Scientist: The target is the gamma-butyrobetaine hydroxylase-like N-terminal domain-containing protein from Gammaproteobacteria.

Target sequence: MKISPGLFSNMSHDLSSTVPRRLSVNQAKDCLTIDYAGDLRHPLPAEYLRVHSPSAEVRGHGKGQEVLQFGKRLVCIDSISKSGNYAIQIFFNDGHDSGIFTWDYLYDLGANYDSRWATYLECLNRAGQSRDPDTQIVKLV

Starting minibinder: QPEEFRLFYYYFRDLADSEEDFTEEEREALRSGDPSAFSDEIIIDLENNRLIFYYRDREYSRPLQ

Backbone model:
């Protein structure tokens, strides 16, 4: 078994908890960085958060009904609000504001960034879509 | 309601009218809620329940509501 000692230790649920200590939005507003206990840090690009938003608009009505989000390369974070003691709501500059990101989901997004991002790029390629916002206006004359 | 906000617009906009030595460009950025003119980042410090931004060597903070 090559599981990090902290992955399933359960000895330090609060210390290994998915509750962030600190969230930071950079000057360009294109990255949310989350700091956890033990100096763990997850930088999450705004585009990544946007295309993985847990809103019904993105997730659809169940497994296999996710709606591919594309053209979001330039999306930034307008604002963040706290939702109870368990989540944040992120307001993106493209008007999307219905995503409630729980601490557990944010942790998963950071921990699995490489695989999730690669899967997303592959989905874009198969659908013939682009990260660039001008792709939705592909009828360039 | 009180938890729905733009980071600068809701928490720091009033600094634009303060006696701090902000430039006019910085004051306009504060009024519009756009920190890009002077802040490297905005921090939500959940451990201490504060919203924080930095200007040069100064830290500005507000309690999260």
């Amino acid at each position: 078994m090559k599981i990090s000692p902290g992955l399933f230790s359960n000895m330090s649920h609060d210390l290994s908890s998915t509750v962030p200590r600190r969230l930071s939005v950079n000057q360009a507003k294109d990255c949310l960085t989350i700091d956890y206990a033990g100096d763990l840090r997850h930088p999450l690009p705004a585009e990544y958060l946007r295309v993985h938003s847990p809103s019904a608009e993105v997730r659809g009505h169940g497994k296999g009904q996710e709606v591919l989000q594309f053209g979001k390369r330039l999306v930034c974070i307008d604002s963040i609000s706290k939702s109870g003691n368990y989540a944040i709501q992120i307001f993106f500059n493209d008007g999307h504001d219905s995503g409630i990101f729980t601490w557990d989901y944010l942790y998963d997004l950071g921990a699995n960034y490489d695989s999730r991002w690669a899967t997303y790029l592959e989905c874009l390629n198969r659908a013939g879509q682009s990260r660039d916002p001008d792709t939705q206006i592909v009828k360039l004359v | 309601q009180p938890e729905e906000f733009r980071l600068f617009y809701y928490y720091f906009r009033d600094l634009a009218d303060s006696e701090e030595d902000f430039t006019e460009e910085e004051r306009e950025a504060l009024r519009s809620g756009d920190p890009s003119a002077f802040s490297d980042e905005i921090i939500i410090d959940l451990e201490n329940n504060r919203l924080i931004f930095y200007y040069r060597d100064r830290e500005y903070s507000r309690p999260l509501q």

All structures and binding outcomes here are computed predictions, with no measurements behind them.

Is the design with the binder swap I42V a stronger binder?

Colleague: No, it's predicted to bind about as well. Binder position 42, in the first strand, makes a backbone-to-backbone hydrogen bond with target V25 with either side chain, which may be why losing a carbon matters little. The swap isn't kept.

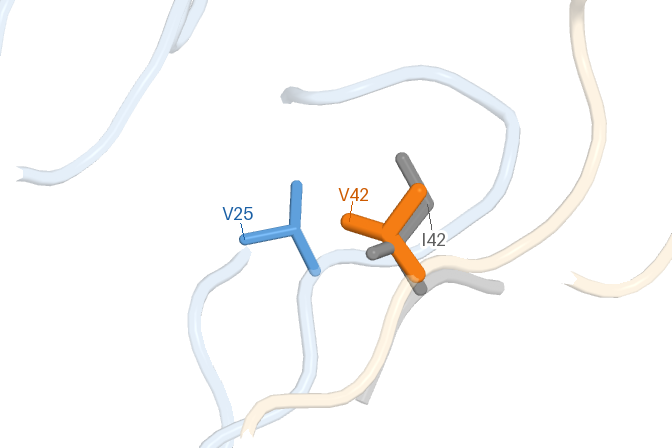
Binder swap I42V beside target V25, with the old side chain gray, the new one orange and target residues blue. The close-ups each come from a single predicted structure, whose polar contacts are dashed; only those that persist from model to model count as bonds in the text.

Scientist: Quick check on E3L: gain, loss, or wash?

Colleague: A predicted wash. Binder loop residue E3 only grazes target K82, and leucine finds no lasting contact. Binder L46 picks up packing against target K82, but the parent sequence stays.

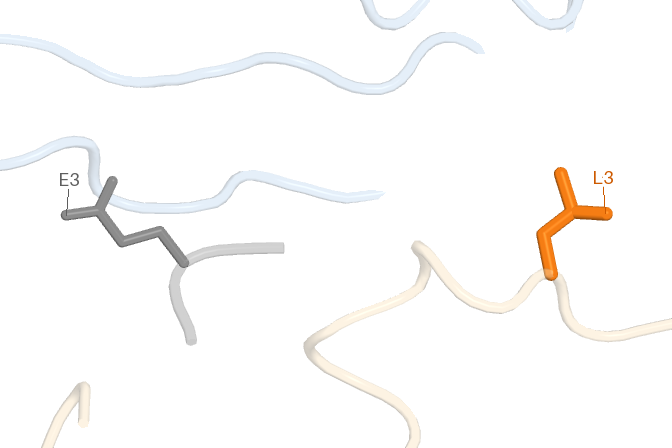
Binder swap E3L, with the old binder laid onto the new pose and no target residue close enough to draw.

Scientist: Is I44Q going to bind the target worse?

Colleague: Yes, far worse in the prediction. Binder strand residue I44 pairs its backbone with target L23 and packs against it. With glutamine, no reliable pose emerges. Glutamine could offer the same backbone bond, so the likely problem is a polar amide in a hydrophobic contact.

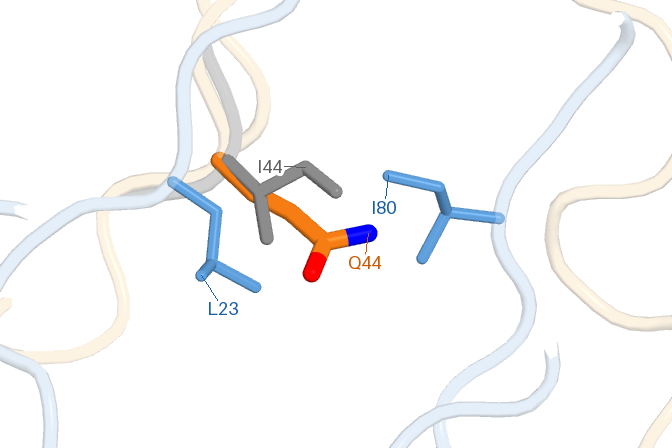
Binder swap I44Q with target L23 and I80.

Scientist: Which direction does affinity move with L7F?

Colleague: Nowhere; predicted affinity stays put. Binder L7, in the first helix, brushes target V25, S79 and I80, while phenylalanine brushes only I80. The ring appears to add no useful packing, and leucine stays.

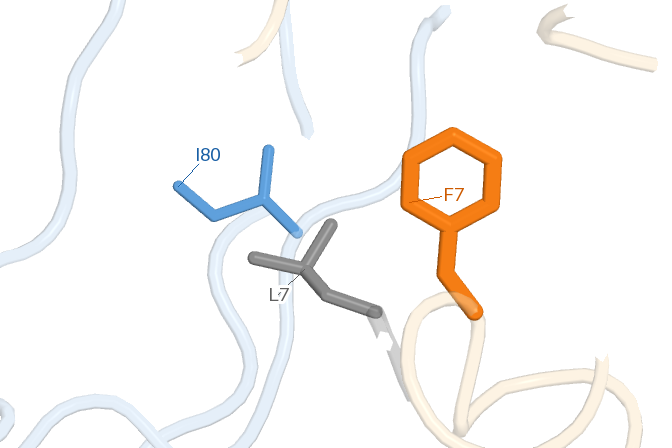
Binder swap L7F near target I80, with the old binder laid onto the new pose.

Scientist: True or false: E47R binds less tightly than the parent sequence.

Colleague: True, it's predicted to bind far less tightly. Binder loop residue E47 shares a backbone hydrogen bond with target R21, whereas the arginine design can't be placed with confidence. Reversing the charge beside a target arginine may cause repulsion, though the extra length could matter too.

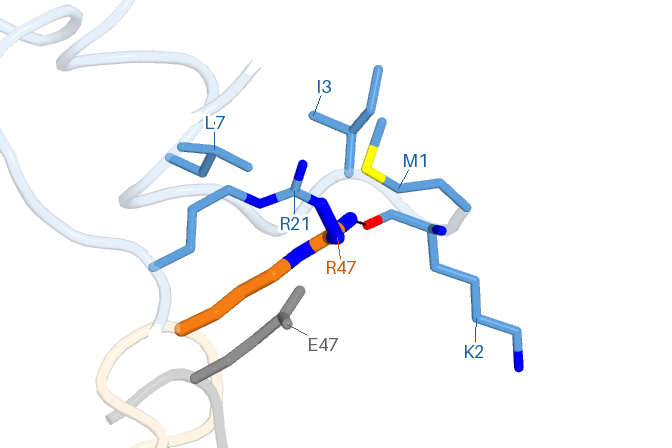
Binder swap E47R with target M1, K2, I3, L7 and R21.

Scientist: Is S36M worse at binding than the parent sequence?

Colleague: No, it's predicted to be far better. Binder loop residue S36 has a backbone hydrogen bond to target Q27. Methionine instead rests against target K29, and binder S39 gains a backbone hydrogen bond to that lysine. Lysine has a long hydrocarbon stem below its charge, which plausibly suits a flexible, nonpolar neighbor. This design becomes the parent sequence.

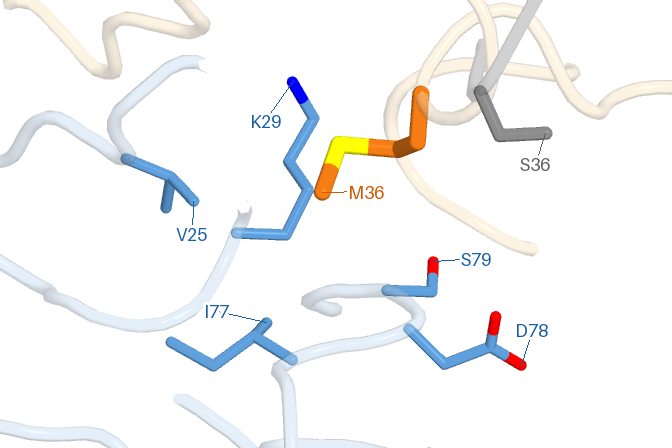
Binder swap S36M with target V25, K29, I77, D78 and S79, the old binder laid onto the new pose.

Scientist: Does D40L make a stronger binder?

Colleague: No, it's modelled as weaker. Binder strand residue D40 pairs its backbone with target Q27; leucine has a backbone hydrogen bond to target K29 instead. Binder E41 gains packing on target N26, but binder R6, S39 and I44 lose contacts with target S79, K29 and I80, respectively. The swap seems to disturb the fit well beyond its own position.

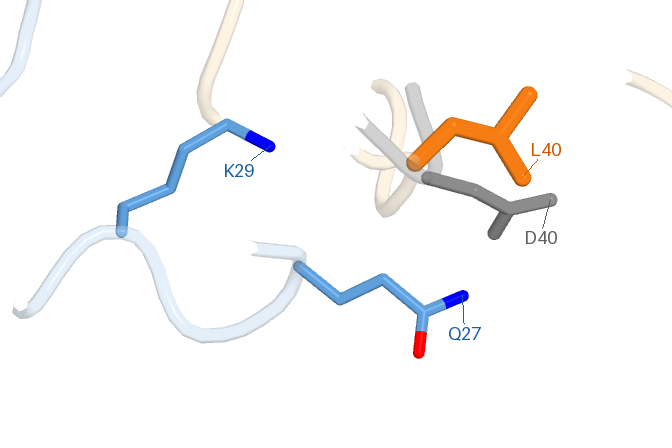
Binder swap D40L with target Q27 and K29.

Scientist: And E47W: gain, loss, or wash?

Colleague: A large predicted loss. Binder E47 both hydrogen-bonds to the backbone of target R21 and packs against that residue, while tryptophan leans on target H13. Binder R6 also loses its packing on target F91, and binder L7 its backbone bond with target I80. Both replacements at 47 remove a negative charge and add bulk, so either could be responsible.

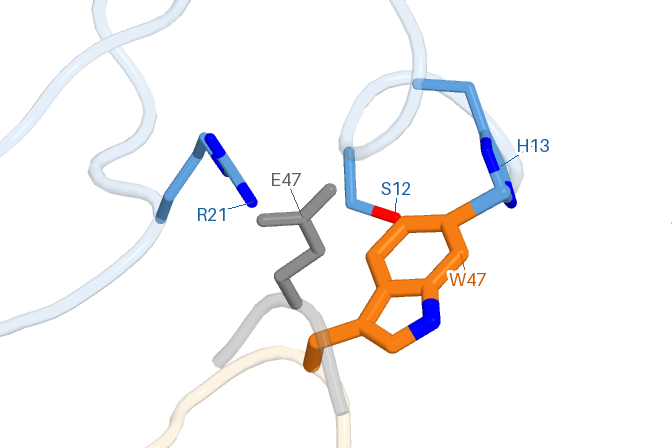
Binder swap E47W with target S12, H13 and R21.

Scientist: Is D45E going to bind worse?

Colleague: Yes, it's predicted to be far worse. Binder strand residue D45 makes only glancing contact with target R21 and R22. The longer glutamate forms a salt bridge with R22, but binder R6 comes off target F91, and binder L7 and S39 lose their backbone bonds to target I80 and K29. The new charge pair apparently can't repay those losses.

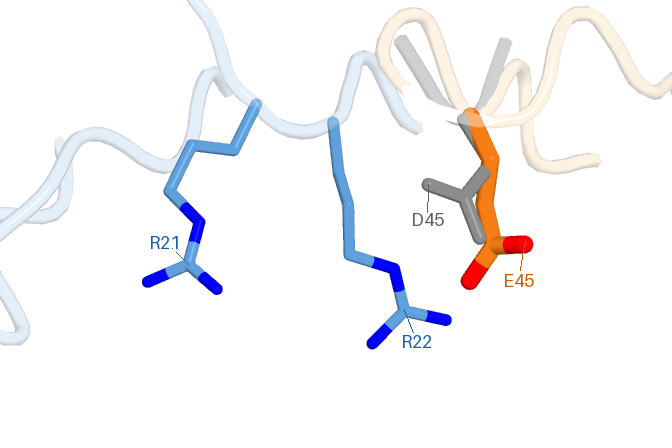
Binder swap D45E with target R21 and R22.

Scientist: Which way does affinity go with E4A?

Colleague: Computed affinity holds about level. Neither glutamate nor alanine keeps a contact with the target from this binder loop position. Binder M36 adds packing on target D78 and S79, without a clear benefit, so the swap isn't carried forward.

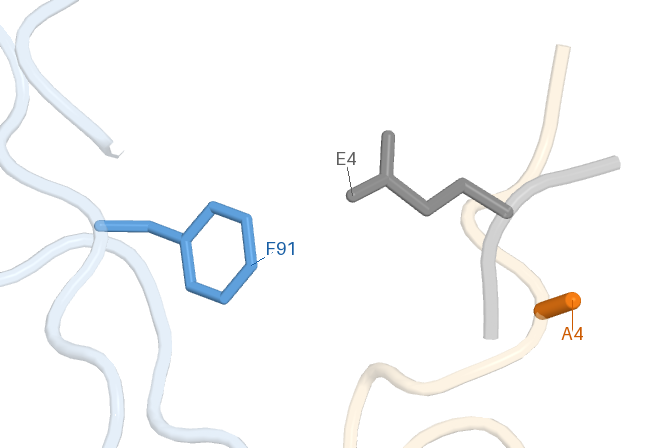
Binder swap E4A with target F91.

Scientist: True or false: I44W/L46W binds less tightly than the parent sequence.

Colleague: True, far less tightly by prediction. Binder I44 sits against target L23 and I80, and binder loop residue L46 against target P20, L23 and W103. With two tryptophans there is no dependable pose. The rings may overfill this hydrophobic patch, though neither swap can be blamed individually.

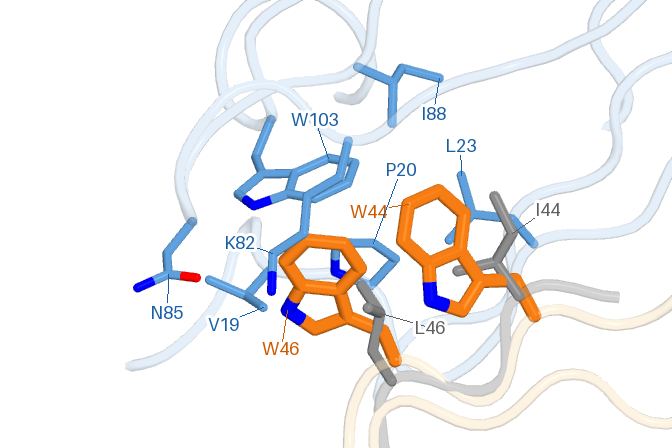
Binder swaps I44W/L46W with target V19, P20, L23, K82, N85, I88 and W103.

Scientist: Is R6D/M36S worse at binding than the parent sequence?

Colleague: Yes, far worse in the model. Binder loop residue R6 lies against target S79 and F91, whereas the short aspartate only skims target S79 and I80. Binder position 36 trades packing on target K29 for its earlier bond to target Q27. The pose shifts, and binder L7 and S39 lose their backbone bonds to the target. Giving up methionine probably contributes, but the share due to R6D is unknown.

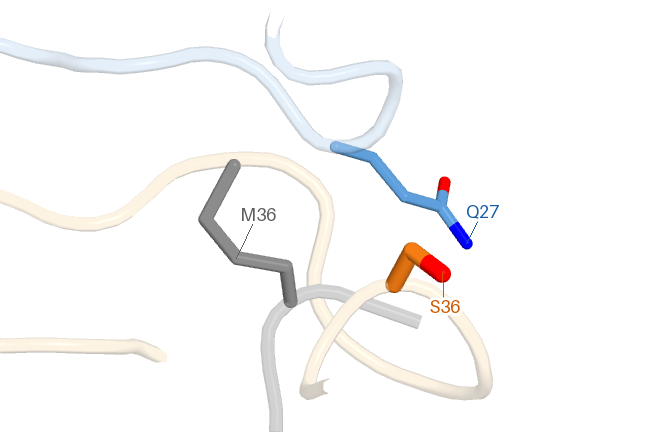
Binder swap M36S near target Q27, with the old binder laid onto the new pose.

Scientist: Is M36Y/D45Q a stronger binder?

Colleague: No, it's expected to be much weaker. In the parent sequence, binder M36 packs against target K29, and binder D45 lightly touches target R21 and R22. The new design has no trustworthy placement. A rigid ring at 36 might fit poorly, or the longer side chain at 45 might hurt, as with glutamate; the pair doesn't separate these possibilities.

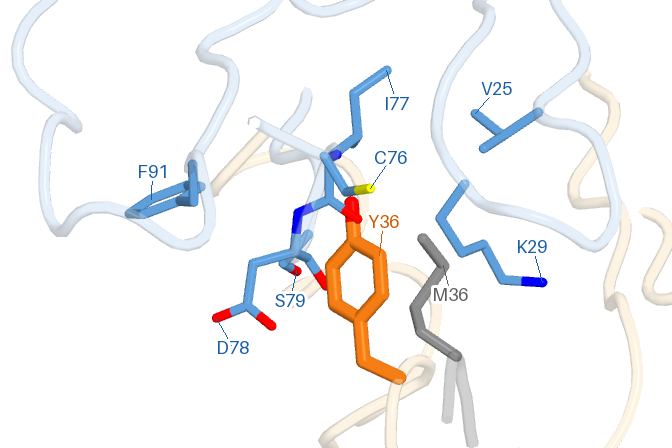
Binder swap M36Y with target V25, K29, C76, I77, D78, S79 and F91, the variant laid onto the earlier design's pose.

Scientist: Gain, loss, or wash for L7D?

Colleague: A predicted loss, and a large one. Binder L7 bonds backbone to backbone with target I80, but aspartate merely grazes target S79. Binder E41 gains a hydrogen bond to target S24, while binder R6 and S39 lose contacts with target S79 and K29. Since phenylalanine is tolerated in the starting design, this helix position probably prefers a hydrophobic side chain.

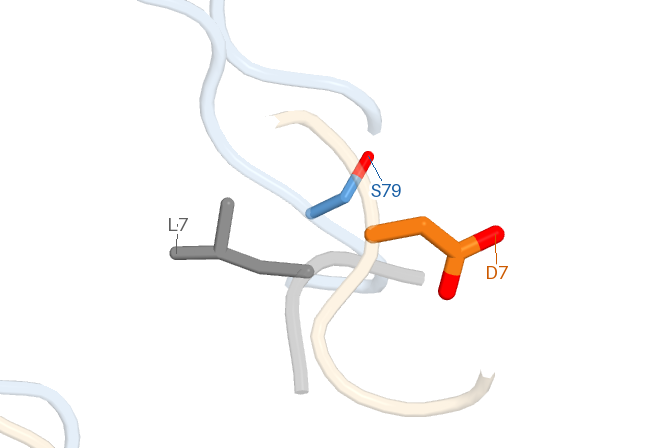
Binder swap L7D near target S79, with the old binder laid onto the new pose.

Scientist: Will S39A/I42V bind the target worse?

Colleague: No, it's predicted to bind better. At binder loop position 39, alanine gives up serine's additional hydrogen bond to target K29 but keeps the backbone one. Binder V42 keeps its backbone pairing with target V25 and now packs against it too. Binder L7 gains packing on target K82, binder M36 on target D78, and binder D34 hydrogen-bonds to target S79.

Smaller side chains may let the surfaces settle together. I42V alone is neutral in the starting design, but S39A never appears alone, so the credit goes to the pair. Both enter the parent sequence.

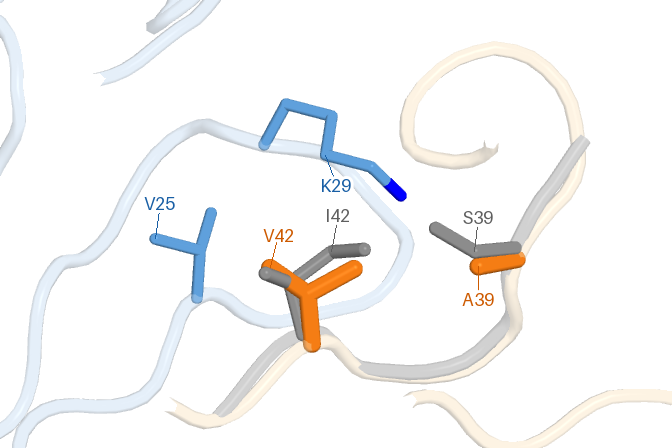
Binder swaps S39A/I42V with target V25 and K29.

Scientist: Which direction does affinity move with A39E/I43D?

Colleague: Sharply downward, in the prediction. Binder position 39 loses its backbone bond to target K29 and only brushes target Q27. Binder strand position 43 exchanges packing on target R22 for a salt bridge, plus a hydrogen bond and packing with target S24. The pose shifts: binder D40 gains a backbone bond to target K29 and binder D45 a salt bridge with target R22, but binder L7 loses target I80, S81 and K82. Losing those helix contacts may outweigh the polar gains, and neither swap is kept.

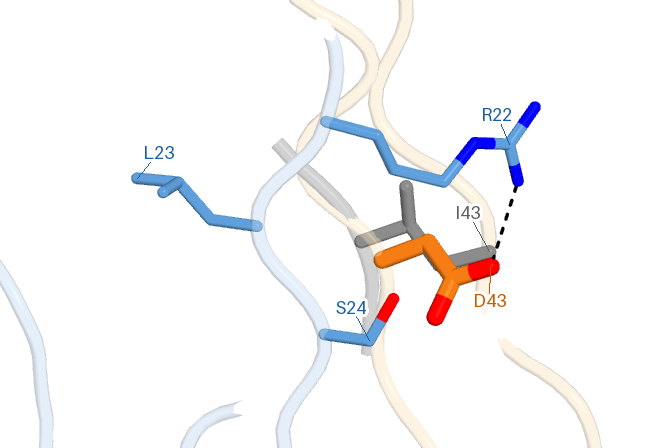
Binder swap I43D with target R22, L23 and S24.

Scientist: Which design comes out best overall?

Colleague: The one carrying S36M/S39A/I42V. It's predicted to bind far better than the start, with a confidently modelled interface.

Final sequence: QPEEFRLFYYYFRDLADSEEDFTEEEREALRSGDPMAFADEVIIDLENNRLIFYYRDREYSRPLQ

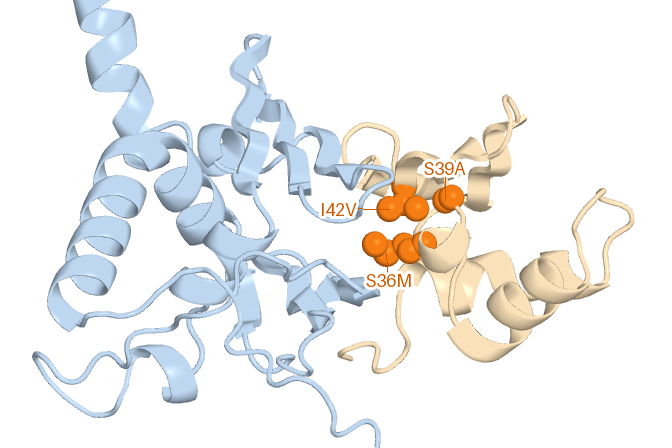
The whole final complex, with the target pale blue, the binder pale orange and side chains that differ from the start as orange spheres.

Scientist: So what does this target want from a binder?

Colleague: The predictions favor a strand and adjoining loop that pair with the target's backbone: binder D40 with target Q27, V42 with target V25, I44 with target L23, and L46 and E47 with target R21. Along that stretch of the binder, they favor valine or isoleucine at 42, medium-sized hydrophobic side chains at 44 and 46, aspartate at 40 and 45, and glutamate at 47.

They also favor flexible methionine at binder position 36, which ends up against target V25, K29, I77, D78 and S79, and alanine at 39 together with valine at 42. Binder R6 and a hydrophobic L7 cover the target's S79 to K82 stretch and F91.

The predictions argue against glutamine at binder position 44, paired tryptophans at 44 and 46, aspartate at 7, and arginine or tryptophan at 47. They also caution against judging a swap by a new salt bridge: both designs that gain one with target R22 lose the backbone bond to target I80, and both are predicted to bind far worse.